User: The target is a DUF222 domain-containing protein from a Pseudonocardiales bacterium.

Target sequence: MIPEGLAEVAPGPELARALAGIELSLLSGYDCVEVLKAQYRQVNHERARLMATMVEAGLCGVGPADDELRRMAVPDEFSADEVRAALVLTRRAADAQFWLAHDLLTRLPAVHAAMDAGVLDEPRSQSGLLSCVRRRPAGCAGGCLRGRPG

Starting minibinder: GKKRTKKIKELFEELLKEIEKELEELEEDDDDDDDKEDLRYVLEMAQIIYEFYFENKGSEIGKEVAKEVLEFMLEQSDLSPKIQKIMKKIIKLL

Predicted complex (target, then binder):
């Protein structure tokens, strides 16, 4: 049995609570599809929040020696290492995830906000950045999924 | 209004058709797979924002995403003048 109006619950704590109360093995096929769609909205929202957290972690750095009031204004070539260590990712995966998150938040904030609202997923959001064309001579040097030089 | 929404739909369809036409021309005469791949990403993203806009019934979220992505492509991609003109028309109506 699924709650009435599940499709209308915005992502966040309320949707998470509603989903947590559902026993998947007891659902009809129709109800399974409704729950799948709702769960996907929640995942998109949580992914957007994770992206914002990754960027913040990369800008703040870590380590006991870095206890001062220094927060970087822009990421550097080492910012993704915090994400790599915390999430136990390969360097390539950490770089890809960190710079995707940074580029969405700074260059396509409405796309990120749509993810946060649960109505857009990461593959579609990434497609927008890929249209930047990785071989443009000016204005796009290294900014799309590879980090920006300078 | 409904007239504005219909015009936006017509322009998106014109945009997608023009991108497809230019991609087909590249596939016939061009050995450079990078130019083809770039235009394929533009087509894919234009299709995505078209579908997203109408799935959200012209909502503010749909408008903001479509406008932002079109402006991004105009700034970051090497597009023909014809495609640029259609994109700018859509942006004006959003």
């Amino acid at each position: 049995m699924i709650p009435e109006g599940l499709a209308e619950v915005a992502p966040g704590p309320e949707l998470a609570r509603a989903l947590a109360g559902i026993e998947l093995s007891l659902l009809s096929g129709y109800d399974c599809v409704e729950v799948l769609k709702a769960q996907y909205r929640q995942v998109n929202h949580e992914r957007a929040r994770l992206m914002a957290t990754m960027v913040e972690a990369g800008l703040c750095g870590v380590g006991p020696a870095d206890d001062e009031l220094r927060r970087m204004a822009v990421p550097d070539e080492f910012s993704a290492d915090e994400v790599r260590a915390a999430l136990v990712l390969t360097r390539r995966a950490a770089d890809a995830q960190f710079w995707l998150a940074h580029d969405l938040l700074t260059r396509l904030p409405a796309v990120h906000a749509a993810m946060d609202a649960g109505v857009l997923d990461e593959p579609r959001s990434q497609s927008g950045l890929l249209s930047c064309v990785r071989r443009r001579p000016a204005g796009c040097a290294g900014g799309c999924l590879r980090g920006r030089p300078g | 209004g409904k007239k504005r929404t219909k015009k936006i739909k017509e322009l998106f369809e014109e945009l997608l058709k023009e991108i497809e036409k230019e991609l087909e021309e590249l596939e016939e005469d061009d050995d450079d797979d990078d130019d083809k791949e770039d235009l394929r990403y533009v087509l894919e993203m234009a299709q995505i924002i078209y579908e997203f806009y109408f799935e959200n019934k012209g909502s503010e979220i749909g408008k903001e995403v479509a406008k932002e992505v079109l402006e991004f492509m105009l700034e970051q991609s090497d597009l023909s003048p014809k495609i640029q003109k259609i994109m700018k028309k859509i942006i004006k109506l959003l």

How does this design sit?

Expert: All structures here are modelled, so every effect on binding is a prediction rather than a measurement. Residues numbered above 100 are the target's, and the rest are the binder's.

Binder helix 2 lays Y41, M45, I48 and F52 along the target from S131 back to V119, while E37 forms a salt bridge with R134 and E44 hydrogen-bonds to S127. On helix 3, I61, V65 and F72 meet a largely nonpolar surface, E68 hydrogen-bonds to the backbone of A110 and V111, and Q76 hydrogen-bonds to R107.

User: What happens with D34H and E68Q?

Expert: This mutant is predicted to bind worse. Q68 keeps the hydrogen bond to A110 but loses the one to V111, perhaps because an amide accepts backbone NH groups less well than a carboxylate. H34 gives up a faint contact with R135, and the E37–R134 salt bridge also goes. The start remains the working design.

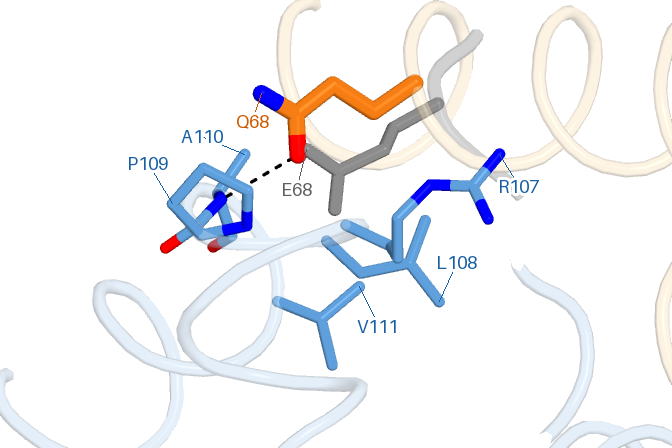
E68Q beside target residues R107 to V111, with the old side chain gray, the new one orange and the target's residues blue. These views use one predicted model apiece and draw its polar contacts as dashes; the text counts only contacts that most of the models share.

User: And I48V with V69A?

Expert: It underperforms in silico. V48 still meets R124, while A69 grazes L108 but no longer V111. Trimming both side chains may loosen the fit. D35 also replaces E37 as the partner of R134.

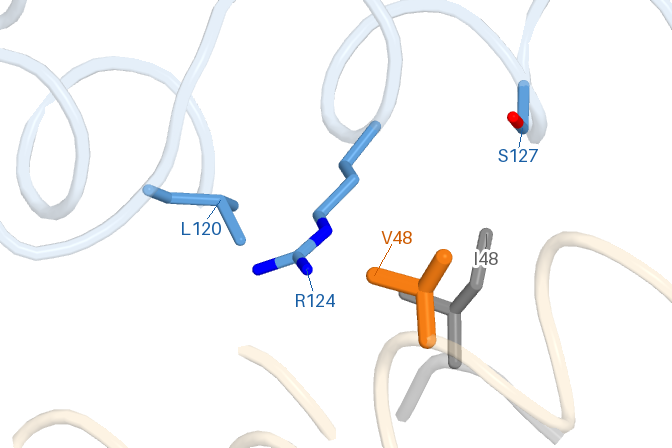
I48V with target residues L120, R124 and S127.

User: How about D38E and E55F?

Expert: A weaker binder is expected. E38 gains marginal contact with S131 and R134, whereas F55 loses the glutamate's light touch on R124. Removing an acid near that arginine may matter, but such faint contacts explain little.

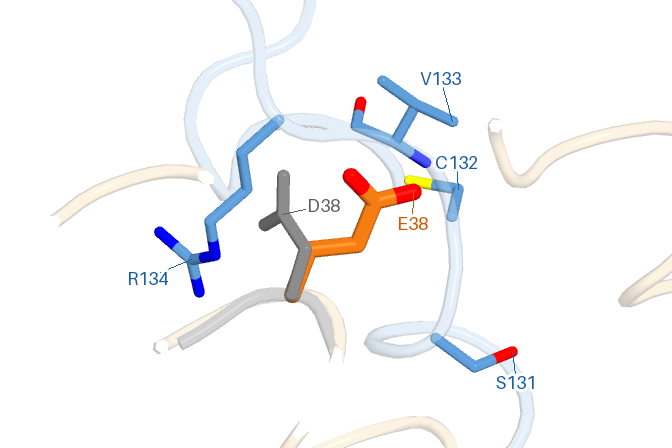
D38E near target residues S131 to R134.

User: What do E44D and E68M do?

Expert: They are computed to be strongly unfavorable, and the binder can no longer be placed reliably. Methionine cannot reproduce E68's backbone hydrogen bonds, and the shorter D44 might not reach S127. Either could contribute.

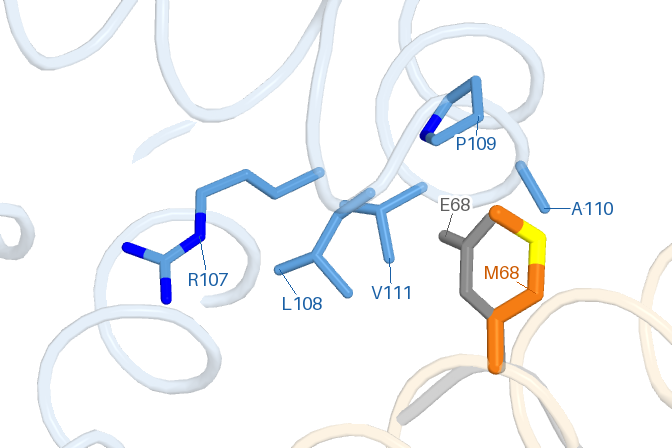
E68M, laid onto the earlier design's pose, beside target residues R107 to V111.

User: What about Y41D with N56Q?

Expert: The mutant is predicted to bind better and becomes the working design. Y41 rested against L130 and S131. D41 hydrogen-bonds to the S131 backbone and takes over the R134 salt bridge from E37, so an acid seems to suit this arginine-rich stretch. On the same helix, the longer Q56 turns a glancing contact with V119 into a firmer one, and either substitution may help.

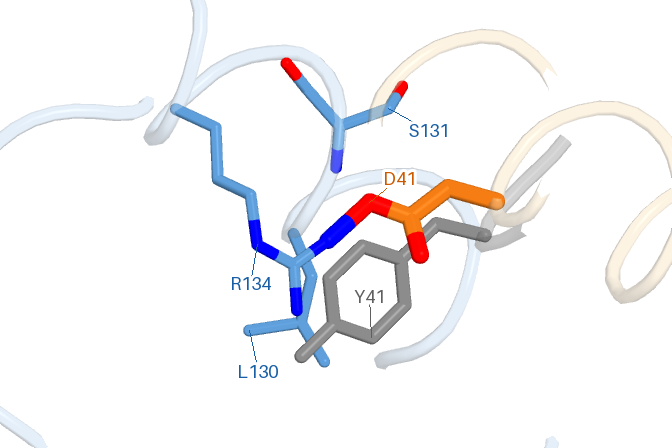
Y41D with target residues L130, S131 and R134.

User: On that background, what about E37Q and S77F?

Expert: This pair outperforms the working design in silico and is carried forward. E37 had only a tenuous contact left with R134, whereas Q37 lies against R135. In the loop, S77 skimmed S131, but F77 rests on R136, plausibly because an aromatic ring pairs well with arginine.

The binder also shifts. D38 now forms a salt bridge with R136, and D41 sits against C132 and R135. The gain may reflect this whole rearrangement.

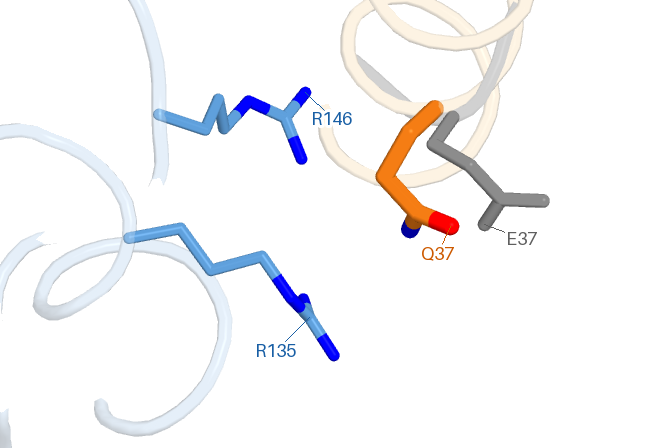
E37Q with target residues R135 and R146, the old binder laid onto the new pose.

User: How do I48K and E68N fare?

Expert: Binding is predicted to be worse. In the working design, I48 covers G128 and L129, but K48 keeps only G128 and brings charge to a nonpolar spot. The shorter N68 loses the P109 contact and the V111 hydrogen bond. The pose moves too, so the cause is hard to separate.

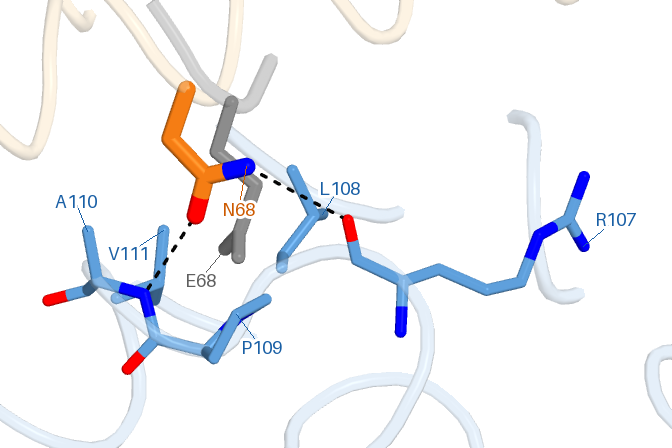
E68N beside target residues R107 to V111.

User: And I61M with F72W?

Expert: Expect a much weaker binder. M61 keeps A114 but trades V119 for A117. F72 lay against V133 and R136, while W72 keeps V133 and meets R107 and L108 instead of R136. The larger ring may disturb the fit nearby, as the D41–R135 and E44–C132 nonpolar contacts also disappear.

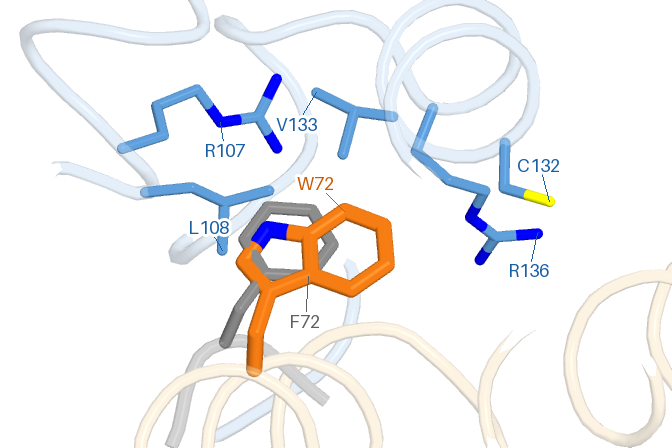
F72W among target residues R107, L108, C132, V133 and R136.

User: What comes of Q56M and E75G?

Expert: Predicted binding is essentially unchanged, and the working design stays. M56 meets V119 as Q56 did, suggesting that reach matters more than polarity there. Neither residue at position 75 makes lasting contact with the target.

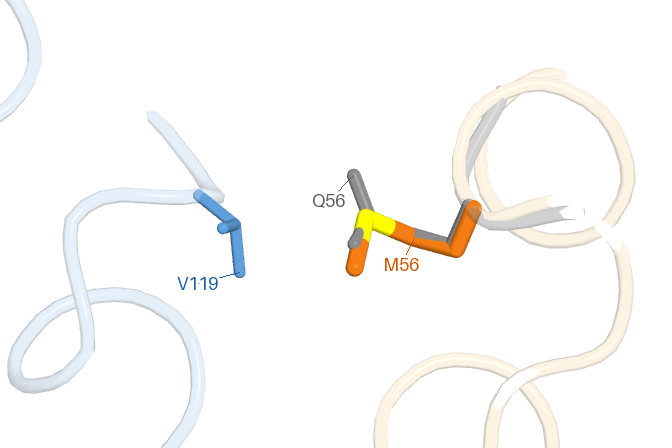
Q56M beside target residue V119.

User: What about Q37R and F77M?

Expert: The combination is computed to be unfavorable. R37 still lies against R135, but the two positive charges probably repel. M77 moves to C132, giving up the aromatic contact with R136, and Q76 loses its backbone hydrogen bond with that arginine.

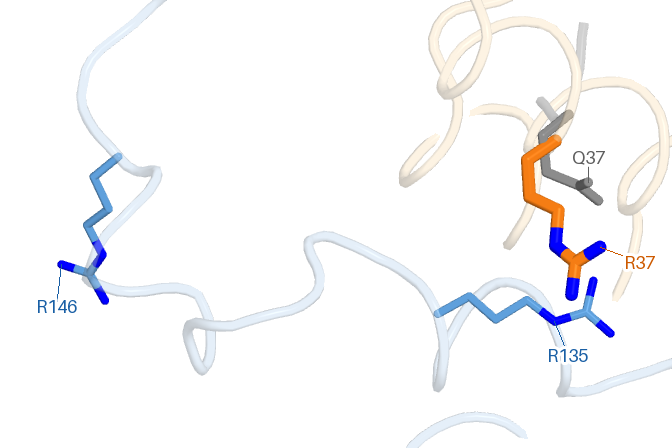
Q37R with target residues R135 and R146.

User: And M45Y with E68Y?

Expert: This mutant is predicted to bind far worse, with no dependable placement on the target. M45 fitted against L129 and C132, where a rigid ring might crowd the interface. Y68 removes the carboxylate that held the A110 and V111 backbone. With the pose uncertain, these remain guesses.

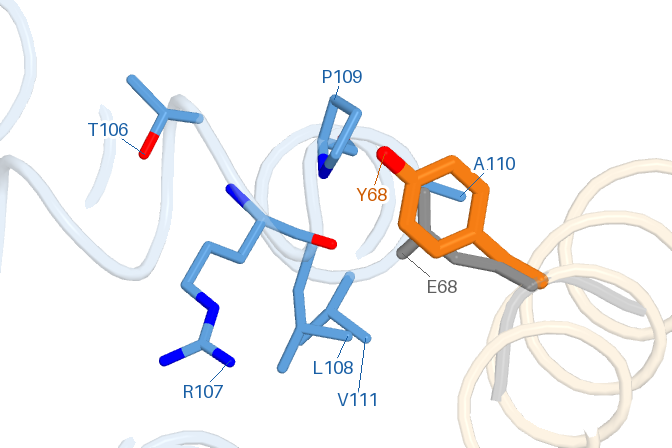
E68Y, laid onto the earlier design's pose, beside target residues T106 to V111.

User: How does D41E do alongside I48V?

Expert: It underperforms in silico. Although still acidic, E41 hydrogen-bonds to S131 instead of forming the R135 salt bridge. V48 leaves G128 and L129 for R124, and the D38–R136 salt bridge is lost. Side-chain length seems to matter at one or both positions.

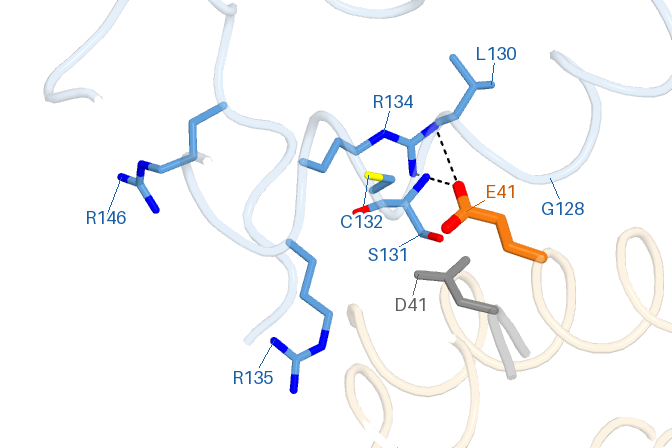
D41E among target residues including S131, C132, R134 and R135.

User: What follows from E55Y and F72Y?

Expert: They are computed to be highly unfavorable. Y55 loses the salt bridge that E55 makes with R124 in the working design. Y72, like W72, exchanges R136 for R107 and L108, hinting that even an added hydroxyl may be awkward here. Neither substitution is tested alone.

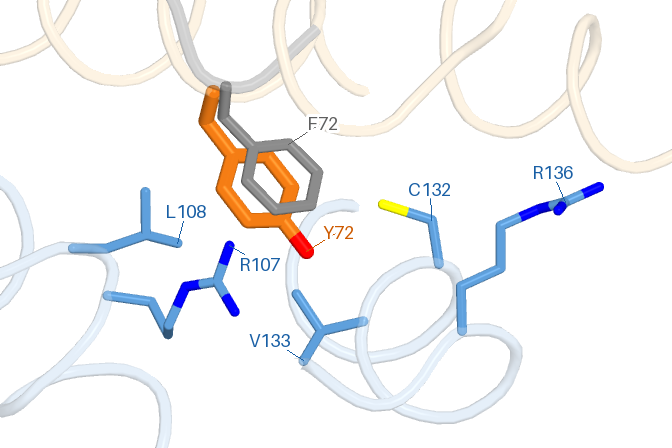
F72Y among target residues R107, L108, C132, V133 and R136.

User: And V69F with Q76F?

Expert: This is expected to be a weaker binder. F69 meets V111 and S125 in place of L129. F76 spreads over S131, C132 and R135, but the backbone hydrogen bond with R136 is gone. The binder shifts and D38 switches from R136 to R135, so the added bulk seems to displace useful contacts.

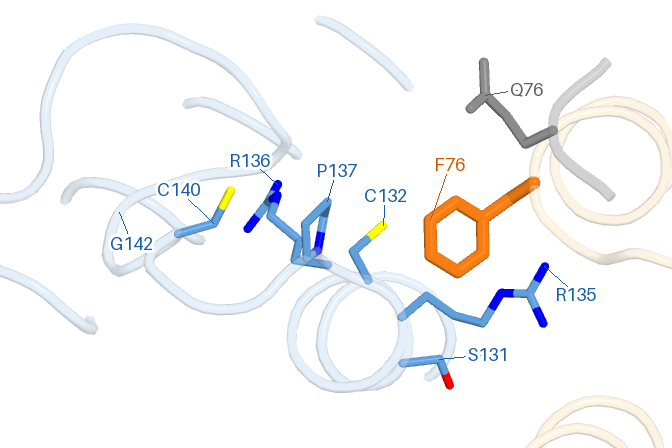
Q76F among target residues including S131, C132, R135 and R136.

User: What about D41Y and E68V?

Expert: Predicted binding is much worse, and no trustworthy pose emerges. Restoring tyrosine removes the acid that paired with R135, while valine cannot make E68's hydrogen bonds. Losing two polar anchors together is a plausible cause.

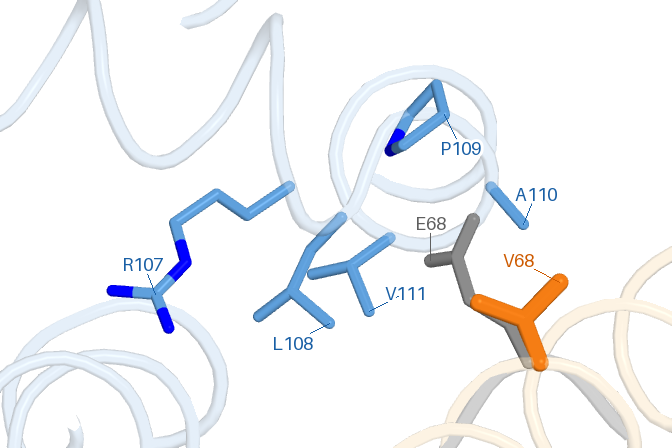
E68V, laid onto the earlier design's pose, beside target residues R107 to V111.

User: Which design is best overall, and what does this target want?

Expert: The best carries E37Q, Y41D, N56Q and S77F. It is predicted to bind far better than the start, and its interface is modelled with confidence.

Final sequence: GKKRTKKIKELFEELLKEIEKELEELEEDDDDDDDKQDLRDVLEMAQIIYEFYFEQKGSEIGKEVAKEVLEFMLEQFDLSPKIQKIMKKIIKLL

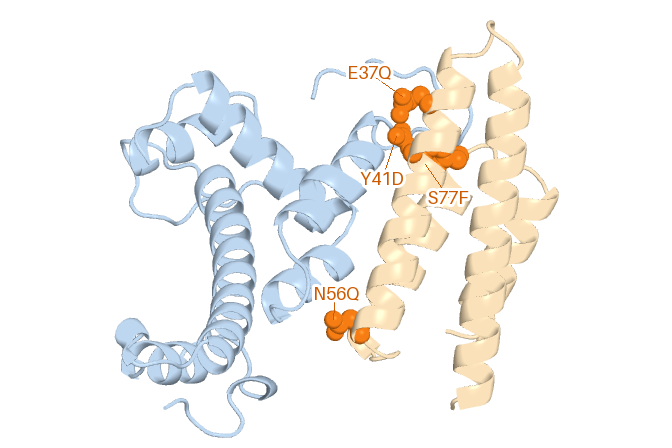
The whole final complex, with the target pale blue, the binder pale orange and the side chains that differ from the start as orange spheres.

Substitutions came in pairs, so preferences at single positions are inferences. The predictions favor glutamate at binder position 68, gripping the A110 and V111 backbone. Every mutant that replaces it fares worse, most severely when the replacement is methionine, tyrosine or valine.

They also favor acids facing the target's arginines: a short D41 at R135, D38 at R136 and E55 at R124. Neutral Q37 suits R135, while F72 and F77 lie against R136, with Q76 adding a backbone hydrogen bond.

The nonpolar contacts come from M45, I48 and V69 around L129, and from F52, I61 and V65 across V111, A114, V119 and L120. Position 56 appears to accept glutamine or methionine against V119.

The predictions argue against a positive charge at 37 or 48, shortening I48, lengthening D41, enlarging F72, and placing aromatic rings at 41, 45, 55, 69 or 76.